Reviewing a nanobody against a Sigma-70 family RNA polymerase sigma factor

The chemical problem at this site is a largely helical surface where leucines, an isoleucine, a methionine and aromatic rings lie among glutamates and lysines. A binder has to cover the nonpolar groups while leaving the neighbouring charges either paired or in water. The target is a Sigma-70 family RNA polymerase sigma factor from Bacillota, and the binder is a 113-residue nanobody.

Target sequence: MTAKDYLNRPFILNNKINDKLIKLECYKELSTSVSSPSFEEKFSGTRNLEPPFVRYLGKISDLEEEIKADYEQLEDMKKEIDAEIDKLEDPYEQLILRYRYLMFMPMNQIATKVHYTLRWTQRIHNRAIENFERVHPSSP

Starting nanobody: EVQLVESGGGVVQPGGSLRLSCVASRIDFSNNAMAWYRQTPGNQRDWLATIFNLGITIYADSVKGRFTVSRDNAKNTVYLQMNSLRPEDTALYYCRDMQYFYWGQGTLVTVSS

Computed backbone of the complex, before any changes:
């Protein structure tokens, strides 16, 4: 695993969480739409407990547990990576890696935060990756 | 740096209701998930609920149906509406930013007769 692959793990997991959140929203919508809530609410005001709602209830519950577990993993992953970033000697390299890989900040926004040009910030970032690989080499 | 300030704690009778607030500053609040936790003496902080940037919510089984988390992005505020409170809900309640994982200082809720 390259240094960049290792550092990108929180972003990849964050994207999976977002995909699951979109899926969760879809299941919640389907559980109400398939039950035709407009007709039933007009007639009696009873809750819509149709079989389609029951079909999605287990899927919703399972997905909620997955998202919770993924978020705990994300926190642990960020703490692990933060500790490895601390081993770099250069404070600017540390700061840029934290902004990029722990805060998911785009490089142009990082450049503004550190008061450098985009090009200079990208140069420090590339150096930070090289130094990270030397301090924390992948398995031979 | 992220700052989180909880408020709205107090003393309430069993079966009562209470609404907690957490104001966040110096984060992109509308794009961050926010969570509520609570802590009793001698124990670790327990997760209660998370609200995601688009308003999707998830809850711990212990509070499902009694607690509701909501957010007001215009005010950088997350809320915890607590209903049907029980003595075992007595705890220090914390909000947490789920991007940088900072904690607030907490607000005390006491449920006693």
């Amino acid at each position: 695993m390259t240094a960049k692959d290792y550092l990108n793990r929180p972003f990849i997991l964050n994207n999976k969480i977002n995909d699951k959140l979109i899926k969760l929203e879809c299941y919640k919508e389907l559980s109400t739409s398939v039950s035709s809530p407009s007709f039933e609410e007009k007639f009696s005001g009873t809750r819509n407990l149709e079989p389609p709602f029951v079909r999605y209830l287990g899927k919703i519950s399972d997905l909620e547990e997955e998202i919770k577990a993924d978020y705990e993993q994300l926190e642990d992953m960020k703490k692990e990576i933060d500790a490895e970033i601390d081993k770099l000697e250069d404070p600017y390299e540390q700061l840029i890696l934290r902004y990029r890989y722990l805060m998911f900040m785009p490089m142009n926004q990082i450049a503004t935060k550190v008061h450098y040009t985009l090009r200079w910030t990208q140069r420090i970032h590339n150096r930070a990756i090289e130094n990270f690989e030397r301090v924390h080499p992948s398995s031979p | 740096e992220v700052q989180l300030v909880e408020s709205g704690g107090g003393v309430v009778q069993p079966g009562g209701s209470l609404r907690l607030s957490c104001v966040a500053s110096r984060i992109d609040f509308s794009n961050n998930a926010m969570a509520w936790y609570r802590q009793t003496p001698g124990n670790q902080r327990d997760w209660l609920a998370t609200i995601f940037n688009l308003g999707i919510t998830i809850y711990a089984d212990s509070v499902k149906g009694r607690f509701t988390v909501s957010r007001d992005n215009a005010k950088n505020t997350v809320y915890l509406q607590m209903n049907s409170l029980r003595p075992e809900d007595t705890a220090l309640y914390y909000c947490r930013d789920m991007q940088y994982f900072y904690w607030g200082q907490g607000t005390l809720v006491t449920v006693s007769s």

All structures and effects on binding here are computed estimates, not measurements. Numbering is sequential along each chain and follows no antibody scheme. Each variant is made from, and compared with, the best design so far, called the template.

Applied to the starting template, p.Phe101Leu in CDR3 is predicted to disfavor binding. The phenylalanine lies against target Tyr71, Glu75 and Lys78, whereas the leucine variant cannot be placed with confidence. Leucine is hydrophobic too, so the size or flat face of the ring may be what matters. Phe101 stays.

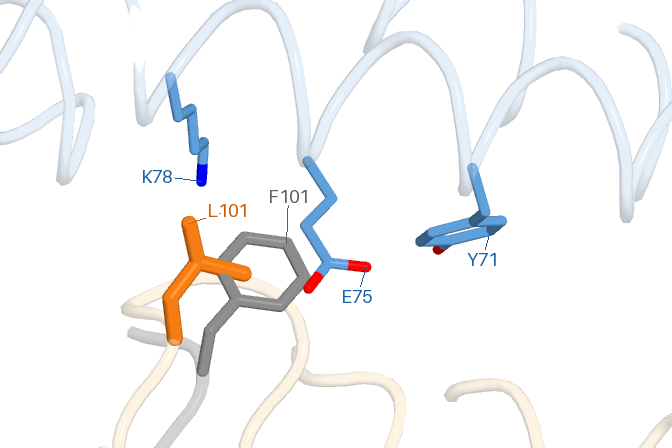
Close-up of p.Phe101Leu, with the old side chain in gray, the new one in orange, and target Tyr71, Glu75 and Lys78 in blue. Each close-up shows one of several predicted models, with close polar atoms joined by dashes; the text goes by what most predictions agree on, which may be fewer bonds.

The CDR2 mutation p.Ile58Met yields a binder predicted to be tighter. Isoleucine rests only on target Glu64, while methionine also reaches Leu24 and Ile67. Its longer, flexible side chain probably helps by spanning nonpolar residues from separate helical stretches. This variant becomes the template.

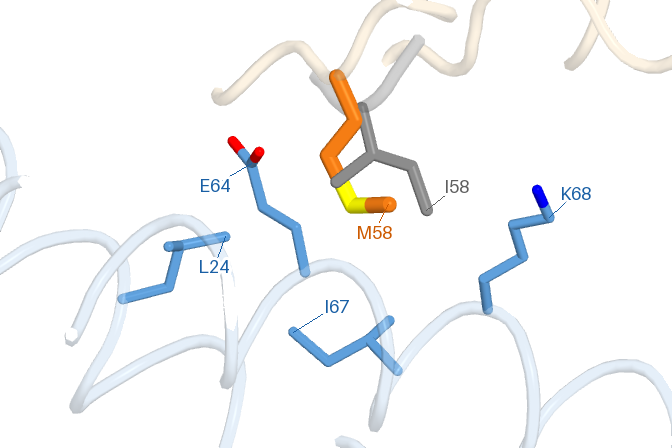
Close-up of p.Ile58Met with target Leu24, Glu64, Ile67 and Lys68.

For predicted binding, p.Ala33Leu in CDR1 is very harmful. Alanine only grazes target Tyr71, and with leucine no reliable arrangement of the complex emerges. Binder Phe52, Met98 and Phe101 already gather around that tyrosine, so a larger side chain may crowd them. Ala33 is retained.

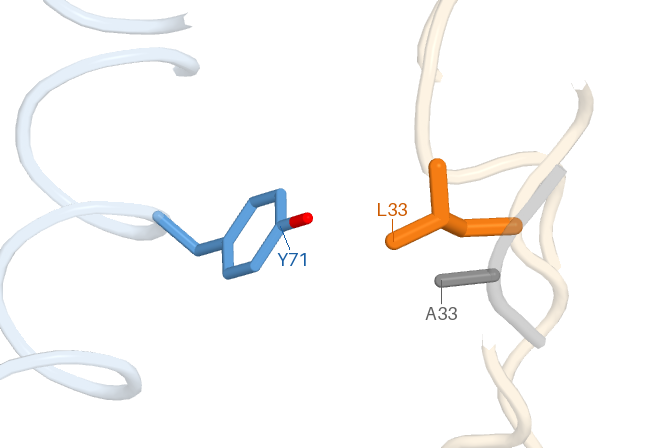
Close-up of p.Ala33Leu with target Tyr71.

Relative to the template, p.Phe101Gly makes the modelled interaction far weaker. In this template the ring covers target Tyr71, Leu74 and Glu75, while the glycine variant has no dependable placement. Removing the side chain presumably gives up that packing and may also loosen CDR3. The mutation is dropped.

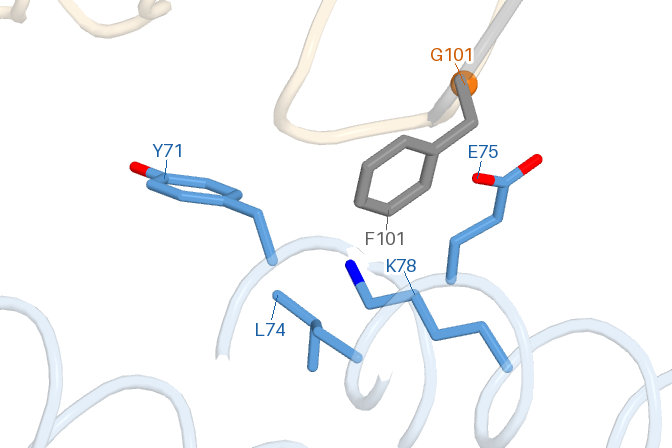
Close-up of p.Phe101Gly, laid onto the template's pose, with target Tyr71, Leu74, Glu75 and Lys78.

After p.Gln99Phe in CDR3, the expected affinity is higher. The backbone hydrogen bond from this position to target Lys78 survives, and the new ring adds packing against target Met103 and Phe104. This nonpolar patch, where a helix gives way to a loop, plausibly suits a phenyl ring better than a polar amide. Phe99 joins Met58 in the template.

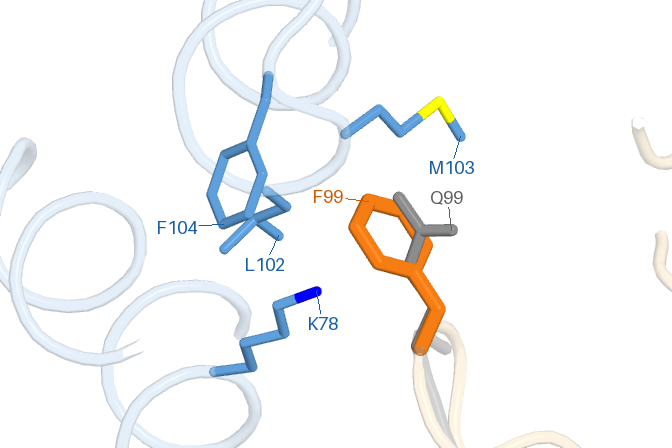
Close-up of p.Gln99Phe with target Lys78, Leu102, Met103 and Phe104.

Applied to this template, p.Arg96Tyr in CDR3 strongly disfavors binding in the prediction. Arginine's salt bridge to target Glu75 gives way to a hydrogen bond from the neutral tyrosine. Binder Ala33 now settles against target Tyr71, but binder Phe101 loses its packing on Tyr71 and Leu74. The cost may therefore combine a lost charge pair with disturbed packing nearby. Arg96 stays.

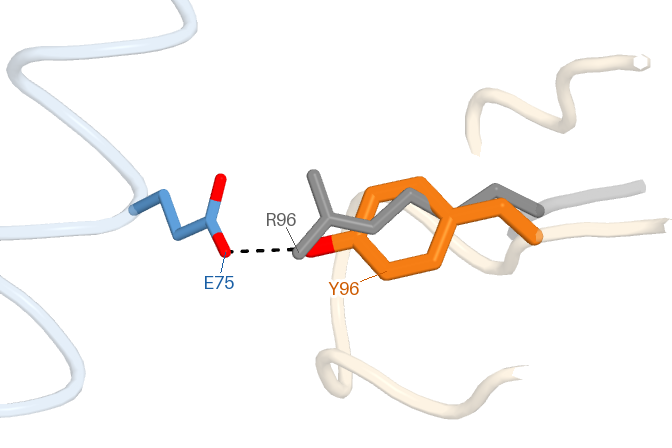
Close-up of p.Arg96Tyr with target Glu75.

The mutation p.Phe99Tyr yields a binder computed to be much looser. Phenylalanine contacts target Met103 and Phe104 and bonds through its backbone to Lys78, but the tyrosine variant's position on the target is uncertain. The only addition is a hydroxyl, which may lack room or a hydrogen-bonding partner in this patch. The template keeps Phe99.

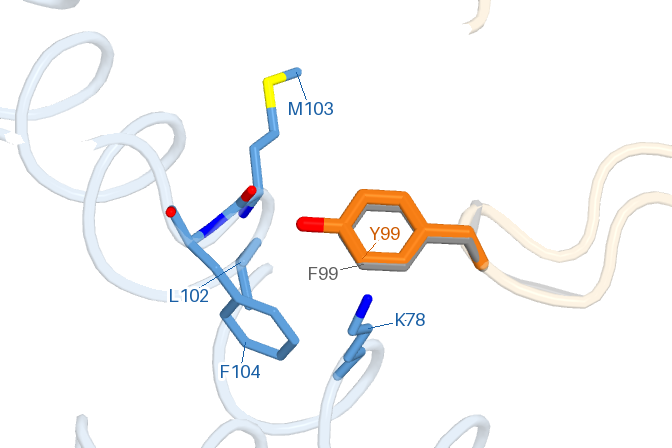
Close-up of p.Phe99Tyr, laid onto the template's pose, with target Lys78, Leu102, Met103 and Phe104.

For binding to the target, p.Met58Thr is predicted to be very harmful. Methionine in the current template touches target Leu24, Glu64, Ile67 and Lys68, and no trustworthy complex is obtained with threonine. Threonine is branched near the backbone like the original isoleucine, but smaller and more polar, so it probably cannot span this surface. Met58 remains.

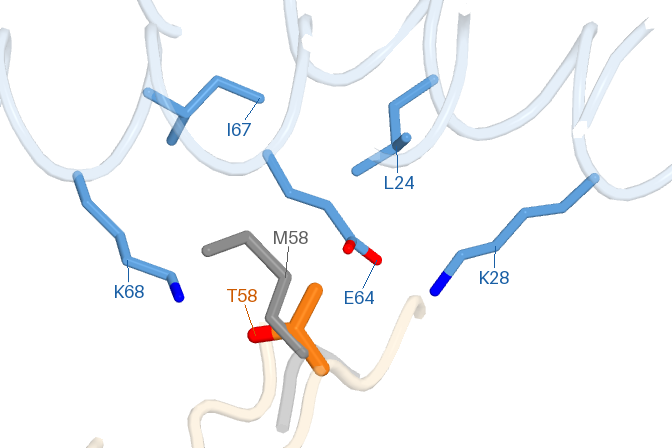
Close-up of p.Met58Thr with target Leu24, Lys28, Glu64, Ile67 and Lys68.

Relative to the template, p.Phe101Ile makes the predicted interaction much weaker. The ring that lies on target Tyr71, Leu74 and Glu75 is gone, and the variant finds no convincing fit. Together with the leucine result, this suggests that a branched aliphatic group cannot stand in for the aromatic face. The template is unchanged.

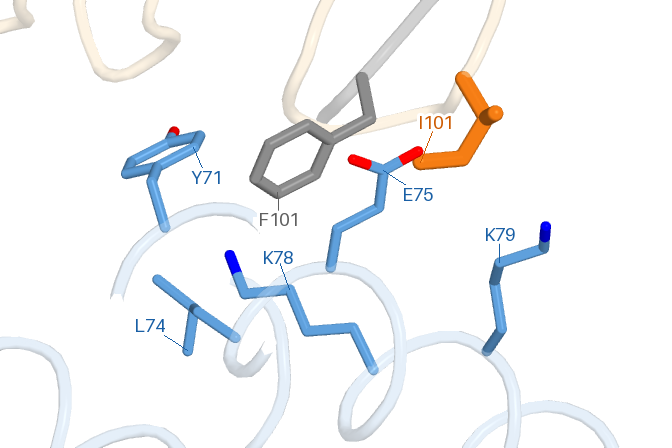
Close-up of p.Phe101Ile with target Tyr71, Leu74, Glu75, Lys78 and Lys79.

After p.Tyr100Arg in CDR3, the computed affinity is far lower. Tyrosine leans on target Met103, while the arginine variant is modelled too uncertainly to assign contacts. Aromatic rings pair well with methionine, and a positive charge may be unwelcome on a loop that passes target Lys78 and Lys79. Tyr100 is kept.

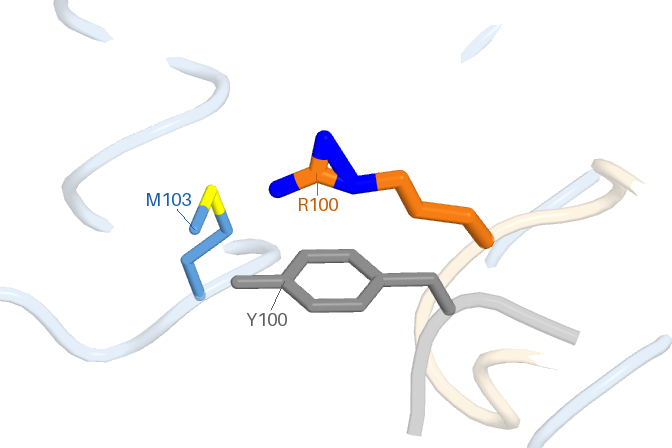
Close-up of p.Tyr100Arg with target Met103.

Applied to the template, p.Phe101Asn is expected to disfavor binding strongly. Phenylalanine's packing on target Tyr71, Leu74 and Glu75 has no well-defined counterpart, because the variant cannot be reliably positioned. A small polar amide offers neither bulk nor a ring, which fits the apparent need for an aromatic surface here. Phe101 again stays.

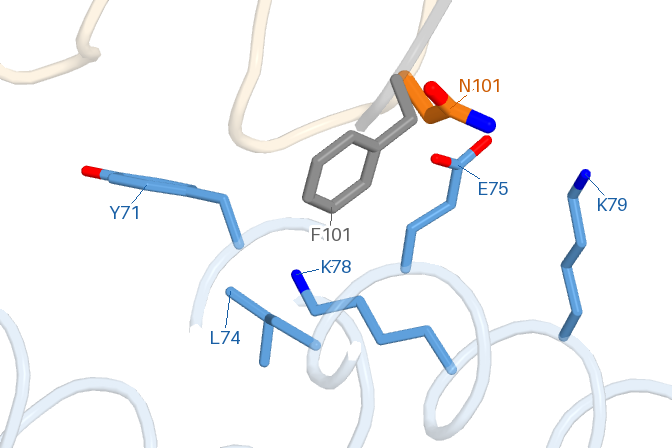
Close-up of p.Phe101Asn, laid onto the template's pose, with target Tyr71, Leu74, Glu75, Lys78 and Lys79.

The CDR2 mutation p.Leu54Arg yields a tighter binder in the prediction. Leucine has no consistent contact with the target, whereas arginine forms a salt bridge with target Glu25. Binder Ile56 loses its contact with target Leu21, but the new charge pair apparently outweighs that loss. Arg54 is carried forward with Met58 and Phe99.

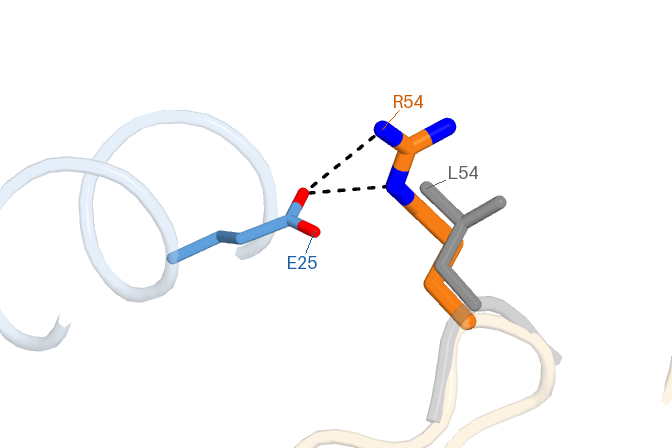
Close-up of p.Leu54Arg with target Glu25.

For modelled binding, p.Phe52Ser in CDR2 is harmful. Phenylalanine sits across target Leu21, Ile67 and Tyr71, while serine reaches only Leu21. Binder Ile56 regains its contact with Leu21, which seems too little to repay the loss of the ring's nonpolar cover. Phe52 is retained.

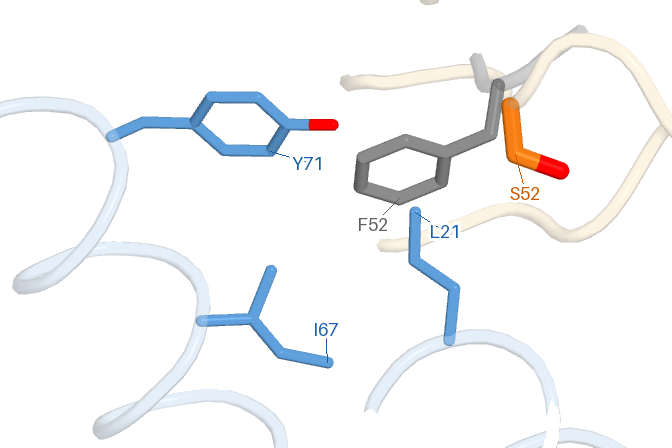
Close-up of p.Phe52Ser with target Leu21, Ile67 and Tyr71.

Relative to the template, p.Thr57Ser in CDR2 leaves the predicted interaction about as strong as before. Both residues hydrogen-bond to target Lys28 through the backbone, which probably explains why losing a methyl group matters so little. The template keeps Thr57.

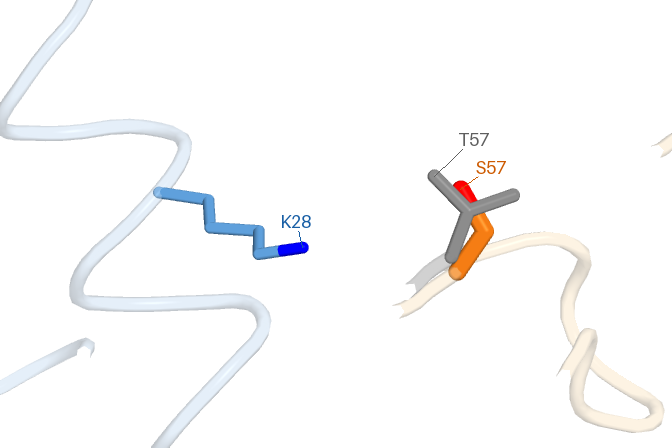
Close-up of p.Thr57Ser with target Lys28.

After p.Phe99Ile, the predicted affinity is lower. The backbone bond to target Lys78 persists, but the packing against target Met103 and Phe104 disappears. Isoleucine is nonpolar yet seemingly lacks the reach and shape for that patch. Phe99 stays.

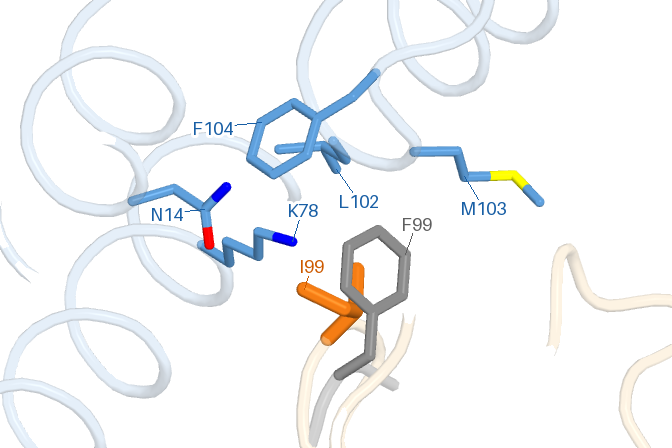
Close-up of p.Phe99Ile with target Asn14, Lys78, Leu102, Met103 and Phe104.

The best design overall carries p.Leu54Arg, p.Ile58Met and p.Gln99Phe. It is predicted to bind far better than the starting nanobody, and its interface is modelled with confidence.

Final nanobody: EVQLVESGGGVVQPGGSLRLSCVASRIDFSNNAMAWYRQTPGNQRDWLATIFNRGITMYADSVKGRFTVSRDNAKNTVYLQMNSLRPEDTALYYCRDMFYFYWGQGTLVTVSS

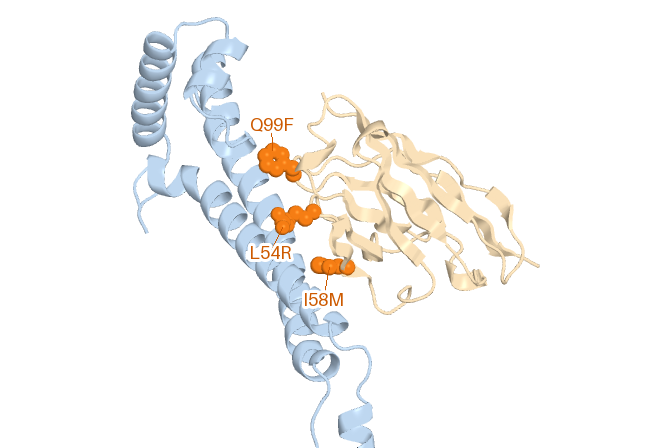
The whole final complex, with the target in pale blue, the binder in pale orange, and the side chains of binder Arg54, Met58 and Phe99 as orange spheres.

The predictions favor a binder that covers this target's nonpolar surface with well-fitted side chains from CDR2 and CDR3. Around target Tyr71, that means phenylalanines at binder positions 52 and 101, with a small residue at 33. Position 58 does best with a long, flexible, nonpolar side chain that reaches target Leu24 and Ile67. Near target Met103 and Phe104, the preference is for phenylalanine at 99, with Tyr100 beside it. Binder Trp47, Ile56 and Met98 also pack against the target, but no variant tests them.

The predictions also favor pairing the target's glutamates, Glu25 with binder Arg54 and Glu75 with binder Arg96. Position 57 contacts the target through its backbone and accepts threonine or serine. The changes to avoid are aliphatic, small or polar replacements for Phe101, short polar residues at 52 or 58, added bulk at 33, tyrosine or isoleucine in place of Phe99, arginine at 100, and trading the charge at 96 for a neutral ring.